A binder for this site on the bacterial HicB family antitoxin, from a type II toxin-antitoxin system, faces mixed chemistry. Aromatic rings and small side chains lie along the strands, greasy residues project from a helix, and charges of both signs are scattered among them. The problem is to cover the nonpolar surface without leaving polar groups short of partners.

Target sequence: MTTKSRPKSLRLTAEVWKEGSMYTAYCRELDLASCGRTIEEAWNNLREVFQIFLKETSQKGTLKELLAEAGLMDQGDRIGRPEHFIGHLELPLPS

Starting nanobody: EVQLVESGGGLVQAGGSLRLSCVASGITELLRNVAWYRQPPGNERDWVATISRYMTNYADSVKGRFTVSRDNAKNTLYLQMNSLEPEDTATYYCWDYRRRIWGQGTLVTVSS

Co-folded model of the target and the binder:
Amino acid sequence: MTTKSRPKSLRLTAEVWKEGSMYTAYCRELDLASCGRTIEEAWNNLREVFQIFLKETSQKGTLKELLAEAGLMDQGDRIGRPEHFIGHLELPLPS
Amino acid sequence: EVQLVESGGGLVQAGGSLRLSCVASGITELLRNVAWYRQPPGNERDWVATISRYMTNYADSVKGRFTVSRDNAKNTLYLQMNSLEPEDTATYYCWDYRRRIWGQGTLVTVSS
Repeated sequence: MTTKSRPKSLRLTAEVWKEGSMYTAYCRELDLASCGRTIEEAWNNLREVFQIFLKETSQKGTLKELLAEAGLMDQGDRIGRPEHFIGHLELPLPS
Repeated sequence: EVQLVESGGGLVQAGGSLRLSCVASGITELLRNVAWYRQPPGNERDWVATISRYMTNYADSVKGRFTVSRDNAKNTLYLQMNSLEPEDTATYYCWDYRRRIWGQGTLVTVSS
């Protein structure tokens, strides 16, 4: 192919934590979840869930509306949550 | 306030069947991503099955015997348990991934 449309990507936030005997992966923006026996497995399974979501909603013509309802906006080269900063704070416990 | 309520537990002989229900109260939103866990006496909560919008997964120990399903009209999740064994004795909990909440549990006792 000699021509190519400008790529766009979708930036999402996911958390992974252990719940009982399994790792859970969860994306709050789209309310999508997966699990796995390892962190990597849970993550890869969530990625598969995203691919199904993208395929299904594209076929229905609902993708853009659903992304907008989730607060995910066109930021130029990607669609994502604007002005979104994530960090961790570490504080000492009182004696 | 949002609560998950399990029901359908009880005493059953080995080889029998039970169907558990998990119903959310205090919300109108659909429960999309829910897991069933079980806690045998004196043990950690052990994963049983997960139902999400696009995938259903089972622990190896319950594959072929347990089935999760969903009734979206009633916003209710089910766990159908067949061919029950004494090792399935536990308190069964549903877990909502989005809200990170547990139900109160329903006790299943499988007698030999």

All structures and binding effects described here are predicted by computer, and none has been measured in a lab. Numbering runs sequentially along each chain, not by an antibody scheme.

At the outset, the binder's CDR1 loop meets target Asp31, CDR2 reaches the helix from Val49 to Glu56, and CDR3 lies over target Trp17 and Tyr26. The framework also contacts target Glu19, Ser21 and Met22. Each variant is made from, and compared with, the best binder so far, called the working design.

The first variant puts lysine in place of Arg98, a CDR3 residue resting on target Tyr26. Predicted affinity rises, and the swap is kept. Lysine still touches Tyr26, while binder Trp95 gains contact with target Thr24. Against that, binder Asp60 loses its salt bridge to target Arg37, and binder Glu29 nears the like-charged target Asp31. These mixed changes leave the gain unexplained.

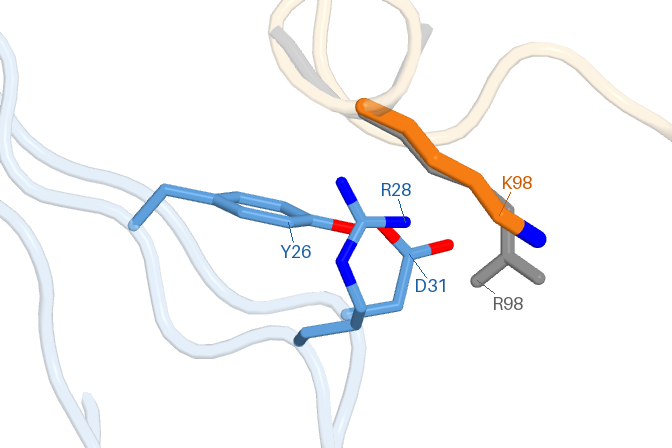
Lysine (orange) in place of Arg98 (gray), with target Tyr26, Arg28 and Asp31 in blue. Here and below, any dashes link polar atoms that lie close in one sampled model; only those that persist from model to model count as bonds in the text.

Next come serine in place of Tyr54 and lysine in place of Tyr97. Tyr54, in CDR2, lies against target Leu32, Ile52, Phe53 and Glu56, and Tyr97 covers target Thr24, Tyr26 and Ala33. Predicted affinity falls sharply, and the binder cannot be placed reliably. Removing two rings probably sacrifices nonpolar contact, though their shares of the loss cannot be separated.

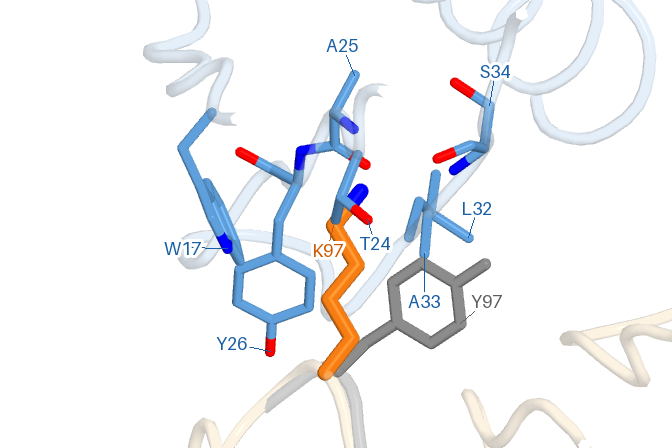
Lysine in place of Tyr97, overlaid on the earlier pose near target Thr24, Tyr26 and Ala33.

With isoleucine in place of Lys98, which touches target Tyr26, predicted affinity falls a long way. No dependable binding arrangement emerges. A flexible, positive side chain may suit this spot near target Asp31 better than a branched hydrocarbon.

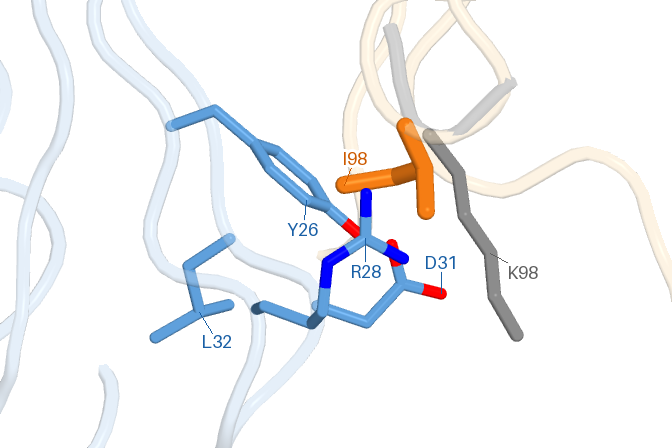
Isoleucine in place of Lys98, overlaid on the earlier pose near target Tyr26, Arg28 and Asp31.

Another CDR3 variant has phenylalanine in place of Arg100. The arginine forms a salt bridge with target Glu15 and leans on target Trp17, but also sits near the positive target Arg28. The fall in predicted affinity is large, and the pose is uncertain. Losing the salt bridge may be costly in this version of the loop.

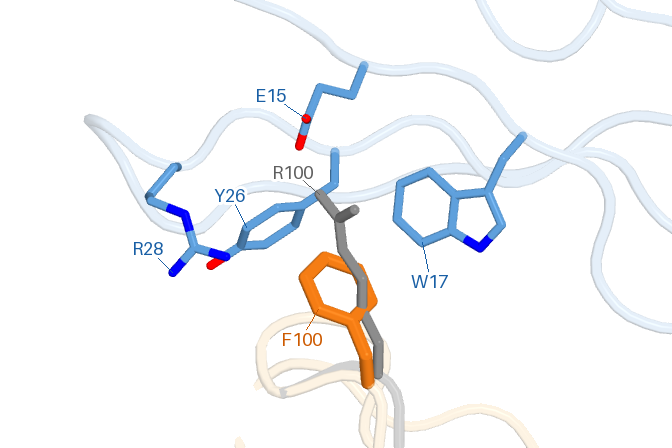
Phenylalanine in place of Arg100, overlaid on the earlier pose near target Glu15, Trp17 and Arg28.

Tyrosine in place of Arg100 offers the same neighbors a ring with a hydroxyl. Predicted affinity falls, though less steeply. The hydroxyl might soften the loss in these charged surroundings, but there is no trustworthy pose to confirm it.

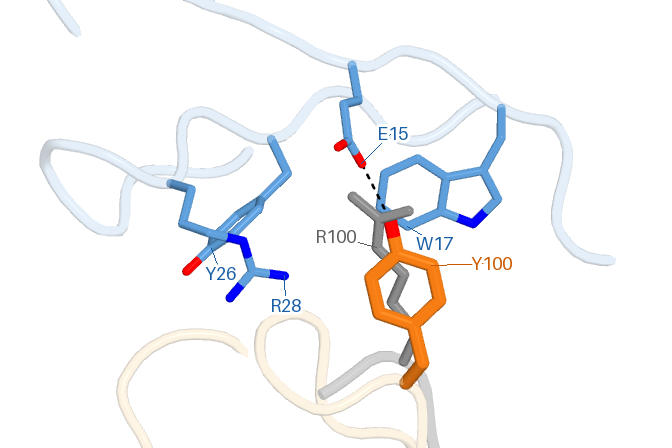
Tyrosine in place of Arg100, with target Glu15, Trp17 and Arg28.

Asparagine in place of Arg100 exchanges the partner of target Glu15 for a short, neutral amide. Predicted affinity falls heavily, with the complex left ill defined. Polarity alone apparently cannot stand in for arginine here.

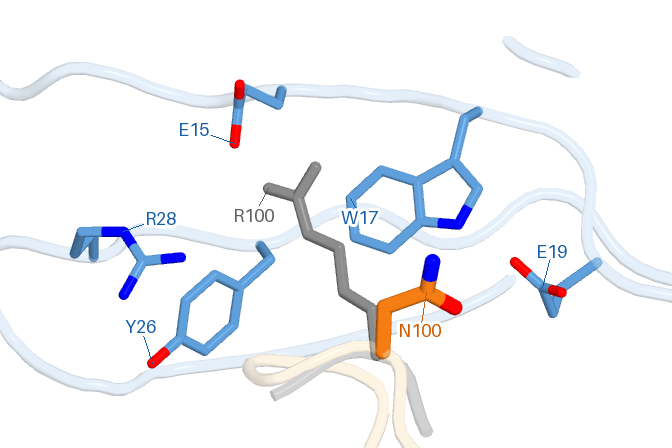
Asparagine in place of Arg100, overlaid on the earlier pose near target Glu15, Trp17 and Arg28.

In CDR1, aspartate goes in place of Arg32, which in the working design only grazes target Asp31. Predicted affinity falls. The new contacts are uncertain, but repulsion between the two aspartates is a plausible cause.

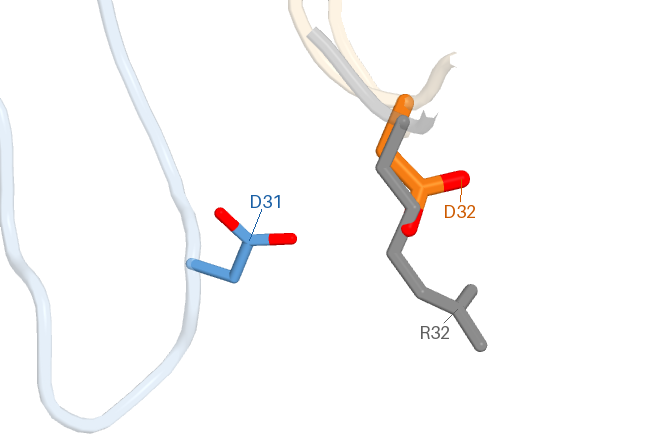
Aspartate in place of Arg32, with target Asp31.

The next variant pairs serine in place of Arg32, at the edge of target Asp31, with glutamate in place of Arg53, a CDR2 residue with no lasting target contact. Again predicted affinity falls, and no clear pose results. Together the swaps make the binder more negative, which may be unwelcome near Asp31.

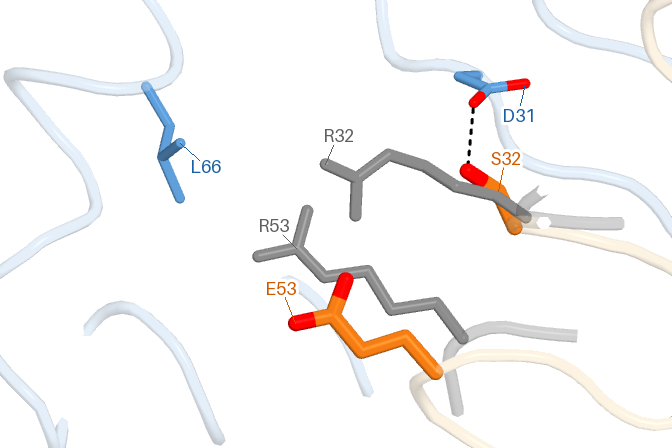
Serine in place of Arg32 and glutamate in place of Arg53, with target Asp31 and Leu66.

Leucine in place of Ser52 comes together with lysine in place of Arg100. The CDR2 serine has no regular partner, while the arginine touches target Glu15 and Trp17. Predicted affinity holds about level, so the working design stays. Leucine reaches target Ala33 and Ser34, and lysine keeps the salt bridge but leaves Trp17. Framework hydrogen bonds to target Ser21 also disappear, so gains and losses may cancel.

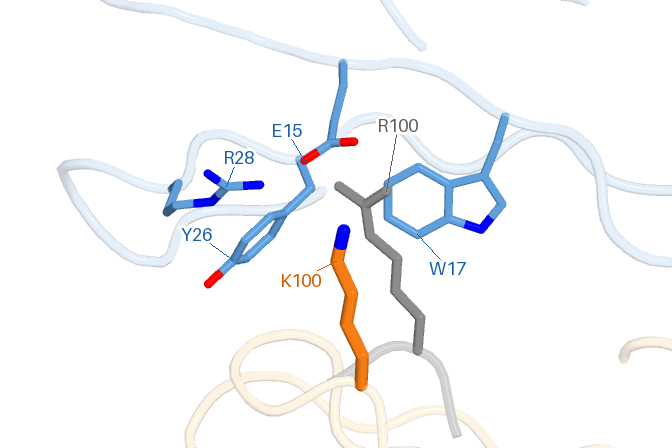
Lysine in place of Arg100, with target Glu15, Trp17 and Arg28.

Tryptophan in place of Tyr97 enlarges the ring over target Thr24, Tyr26 and Ala33. The result is a fall in predicted affinity, without a settled pose. The rigid double ring may be too bulky for this spot.

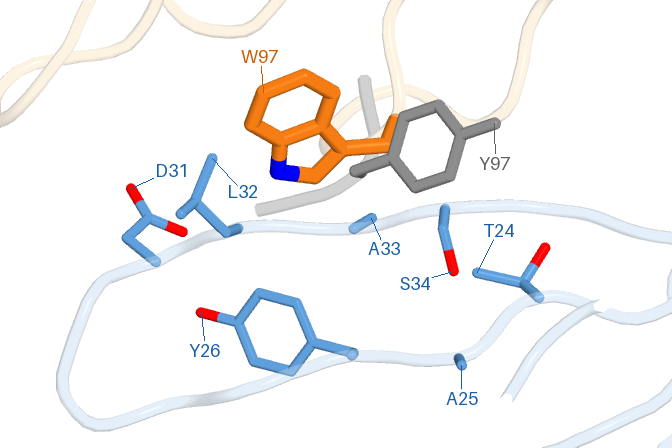
Tryptophan in place of Tyr97, with target Thr24, Tyr26 and Ala33.

Back in CDR2, methionine goes in place of Ser52, which makes no consistent contact. Predicted affinity rises, and Met52 joins the working design. It lies along target Ala33, Ser34 and Cys35, and the binder shifts, bringing its Arg53 onto target Phe53 and its Trp47 onto target Glu19. A long, pliable side chain probably covers strand surface that serine cannot reach.

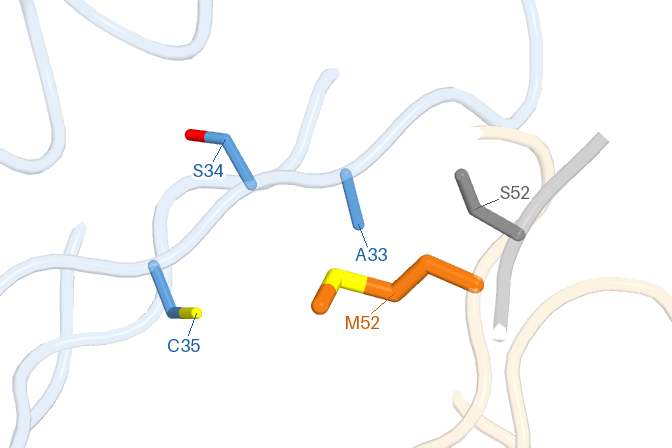
Methionine in place of Ser52, with target Ala33, Ser34 and Cys35.

Two swaps follow: histidine in place of Arg32, still just brushing target Asp31, and serine in place of Asn57, a CDR2 residue against target Met22 and Cys35. Predicted affinity rises, and both are carried forward. Histidine hardly engages Asp31 either, and serine retains only Cys35. The contacts explain neither the gain nor which swap supplies it.

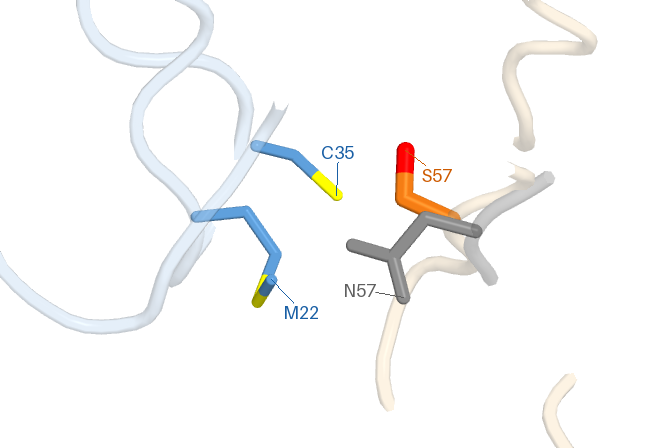
Serine in place of Asn57, with target Met22 and Cys35.

CDR3 then takes glutamate in place of Tyr97 and tyrosine in place of Arg100. By now Tyr97 touches target Trp17, Thr24, Tyr26 and Ala33 and hydrogen-bonds to target Glu19, while Arg100 pairs with target Glu15. Predicted affinity falls steeply, leaving no reliable pose. One likely contributor is an acid set among aromatic rings and close to Glu19.

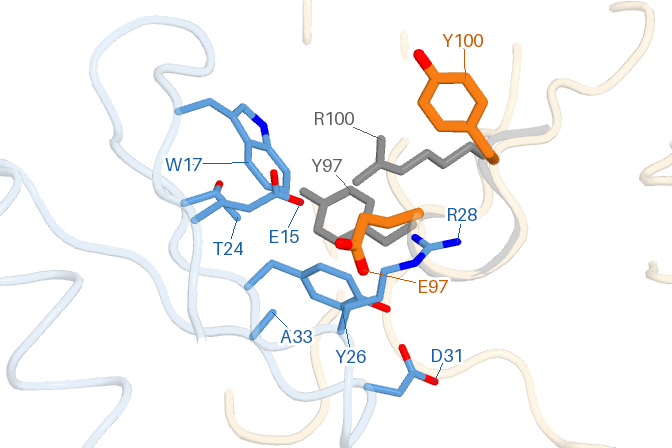
Glutamate in place of Tyr97 and tyrosine in place of Arg100, overlaid on the earlier pose near target Glu15, Trp17 and Tyr26.

Another pair is glutamate in place of Tyr54 and threonine in place of Lys98. The tyrosine sits on target Leu32, Val49, Ile52 and Phe53 and hydrogen-bonds to target Glu56. The lysine now touches target Asp31 and bonds through its backbone to target Arg28. There is a large fall in predicted affinity, and the geometry is unresolved. Glutamate seems ill suited to a greasy patch edged by an acid, and branched threonine may share isoleucine's difficulty at position 98.

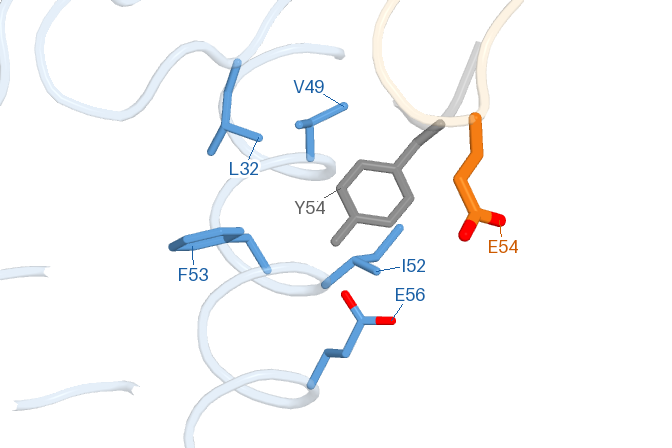
Glutamate in place of Tyr54, overlaid on the earlier pose near target Ile52, Phe53 and Glu56.

Arginine in place of Lys98, beside target Arg28 and Asp31, is combined with tyrosine in place of Arg100, the partner of target Glu15. Predicted affinity is essentially unchanged, and neither swap is kept. Arg98 preserves the lysine's contacts and adds a hydrogen bond to the backbone of target Arg28, a residue that Tyr100 both touches and hydrogen-bonds. These contacts may offset the missing salt bridge.

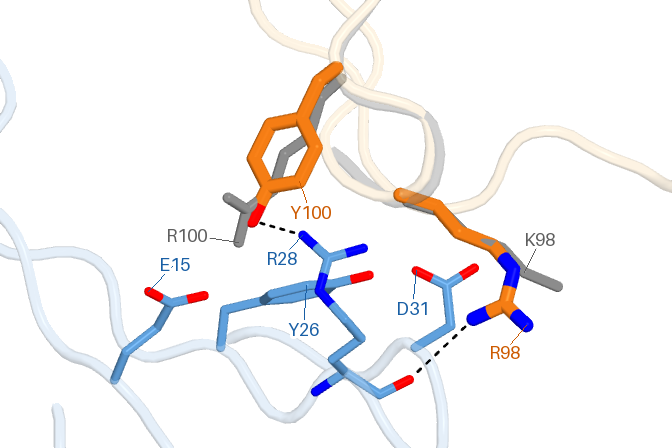
Arginine in place of Lys98 and tyrosine in place of Arg100, with target Glu15, Arg28 and Asp31.

Alanine in place of Met55 shortens a CDR2 side chain lying on target Ser34 and Cys35. Predicted affinity falls sharply. Alanine makes no persistent contact, the binder shifts, and its Tyr54 loses the hydrogen bond to target Glu56. Methionine's reach probably helps seat the whole loop.

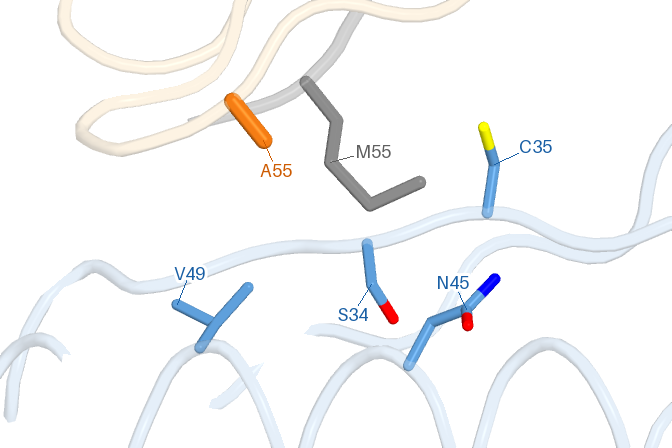
Alanine in place of Met55, with target Ser34, Cys35, Asn45 and Val49.

Leucine in place of Met52, which rests on target Ala33 and Ser34, accompanies valine in place of Tyr54, which spans target Leu32 and the helix. Predicted affinity falls by a wide margin. In a shifted pose, leucine keeps only Ala33, while valine touches target Val49, Ile52 and Phe53 but misses Leu32 and Glu56. Being nonpolar seems insufficient when reach and a hydrogen bond are lost.

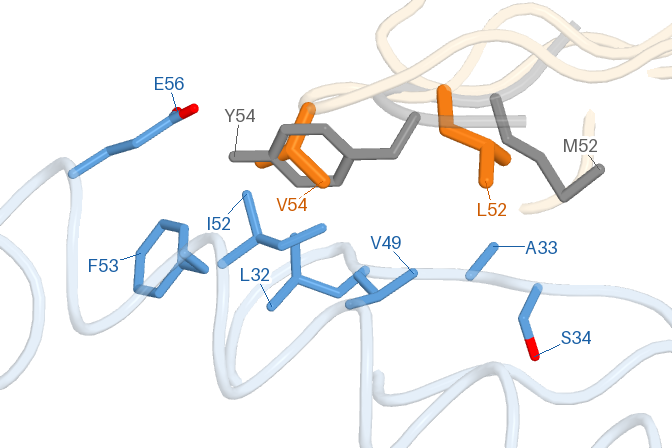
Valine in place of Tyr54 and leucine in place of Met52, with target Leu32, Ala33, Phe53 and Glu56.

Methionine in place of Tyr97 comes with glycine in place of Arg100. The tyrosine covers the patch around target Trp17 and Tyr26, and the arginine sits by target Glu15 and Arg28. Predicted affinity rises, and both swaps enter the working design. Met97 lies on Trp17 and Tyr26, with its backbone hydrogen-bonded to Arg28, while Gly100 has no stable contact. Relief of repulsion from Arg28 and a more adaptable loop may outweigh the lost salt bridge, but neither swap is tested alone.

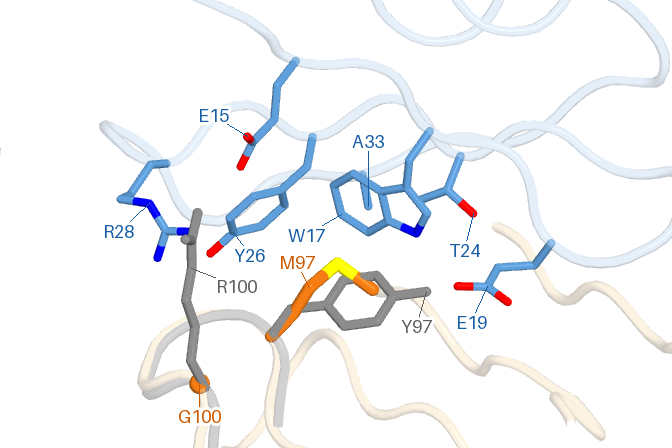
Methionine in place of Tyr97 and glycine in place of Arg100, with target Glu15, Trp17, Tyr26 and Arg28.

Leucine in place of Met52 is then paired with glutamine in place of Met55. Both methionines touch target Ser34 and Cys35, with Met52 also on target Ala33 and Met55 on target Asn45. Predicted affinity falls. Leucine misses Cys35, and glutamine bonds to the Cys35 backbone but leaves Asn45. Binder Arg53 and Tyr54 both lose target Phe53, suggesting that new hydrogen bonding does not repay the lost packing.

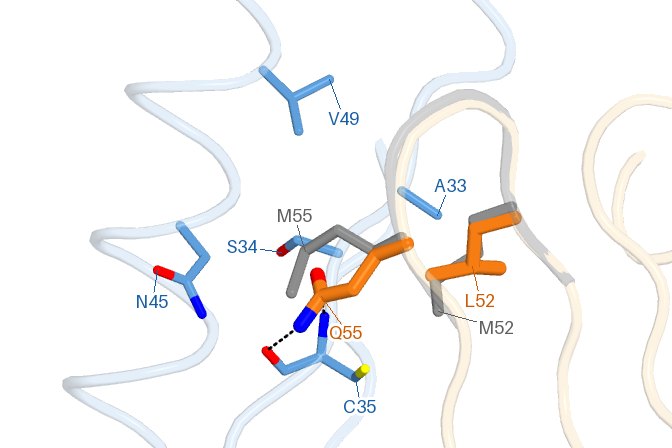
Glutamine in place of Met55 and leucine in place of Met52, with target Ala33, Ser34, Cys35 and Asn45.

The best design overall carries His32, Met52, Ser57, Met97, Lys98 and Gly100. Its predicted affinity is far above that of the start, and its interface is modelled with confidence.

Final sequence: EVQLVESGGGLVQAGGSLRLSCVASGITELLHNVAWYRQPPGNERDWVATIMRYMTSYADSVKGRFTVSRDNAKNTLYLQMNSLEPEDTATYYCWDMKRGIWGQGTLVTVSS

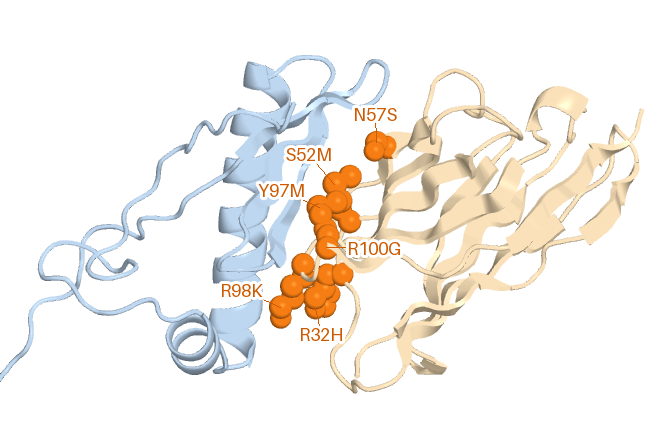
The final complex, with the target pale blue, the binder pale orange and the side chains that differ from the start as orange spheres.

The predictions favor a CDR2 with reach: methionines at binder positions 52 and 55 along the target strand from Ala33 to Cys35, and tyrosine at 54 to cover the helix and hydrogen-bond to target Glu56. In CDR3 they favor methionine at 97 over target Trp17 and Tyr26, paired with glycine at 100, and a long, positive side chain at 98, preferably lysine. Histidine at 32 and serine at 57 are supported only as a pair. Around these, binder Asn33 bonds to target Asp31, and framework Tyr37 and Trp47 hold target Glu19, though no swap tests them.

The changes to avoid, on these predictions, are shortening the side chains at 54 and 55, and placing tryptophan at 97 or isoleucine at 98. Every variant that adds an acid, at 32, 53, 54 or 97, fares worse. Replacing Arg100 alone also costs predicted affinity each time it is tried, so its charge is best given up only alongside a compatible swap elsewhere in the loop.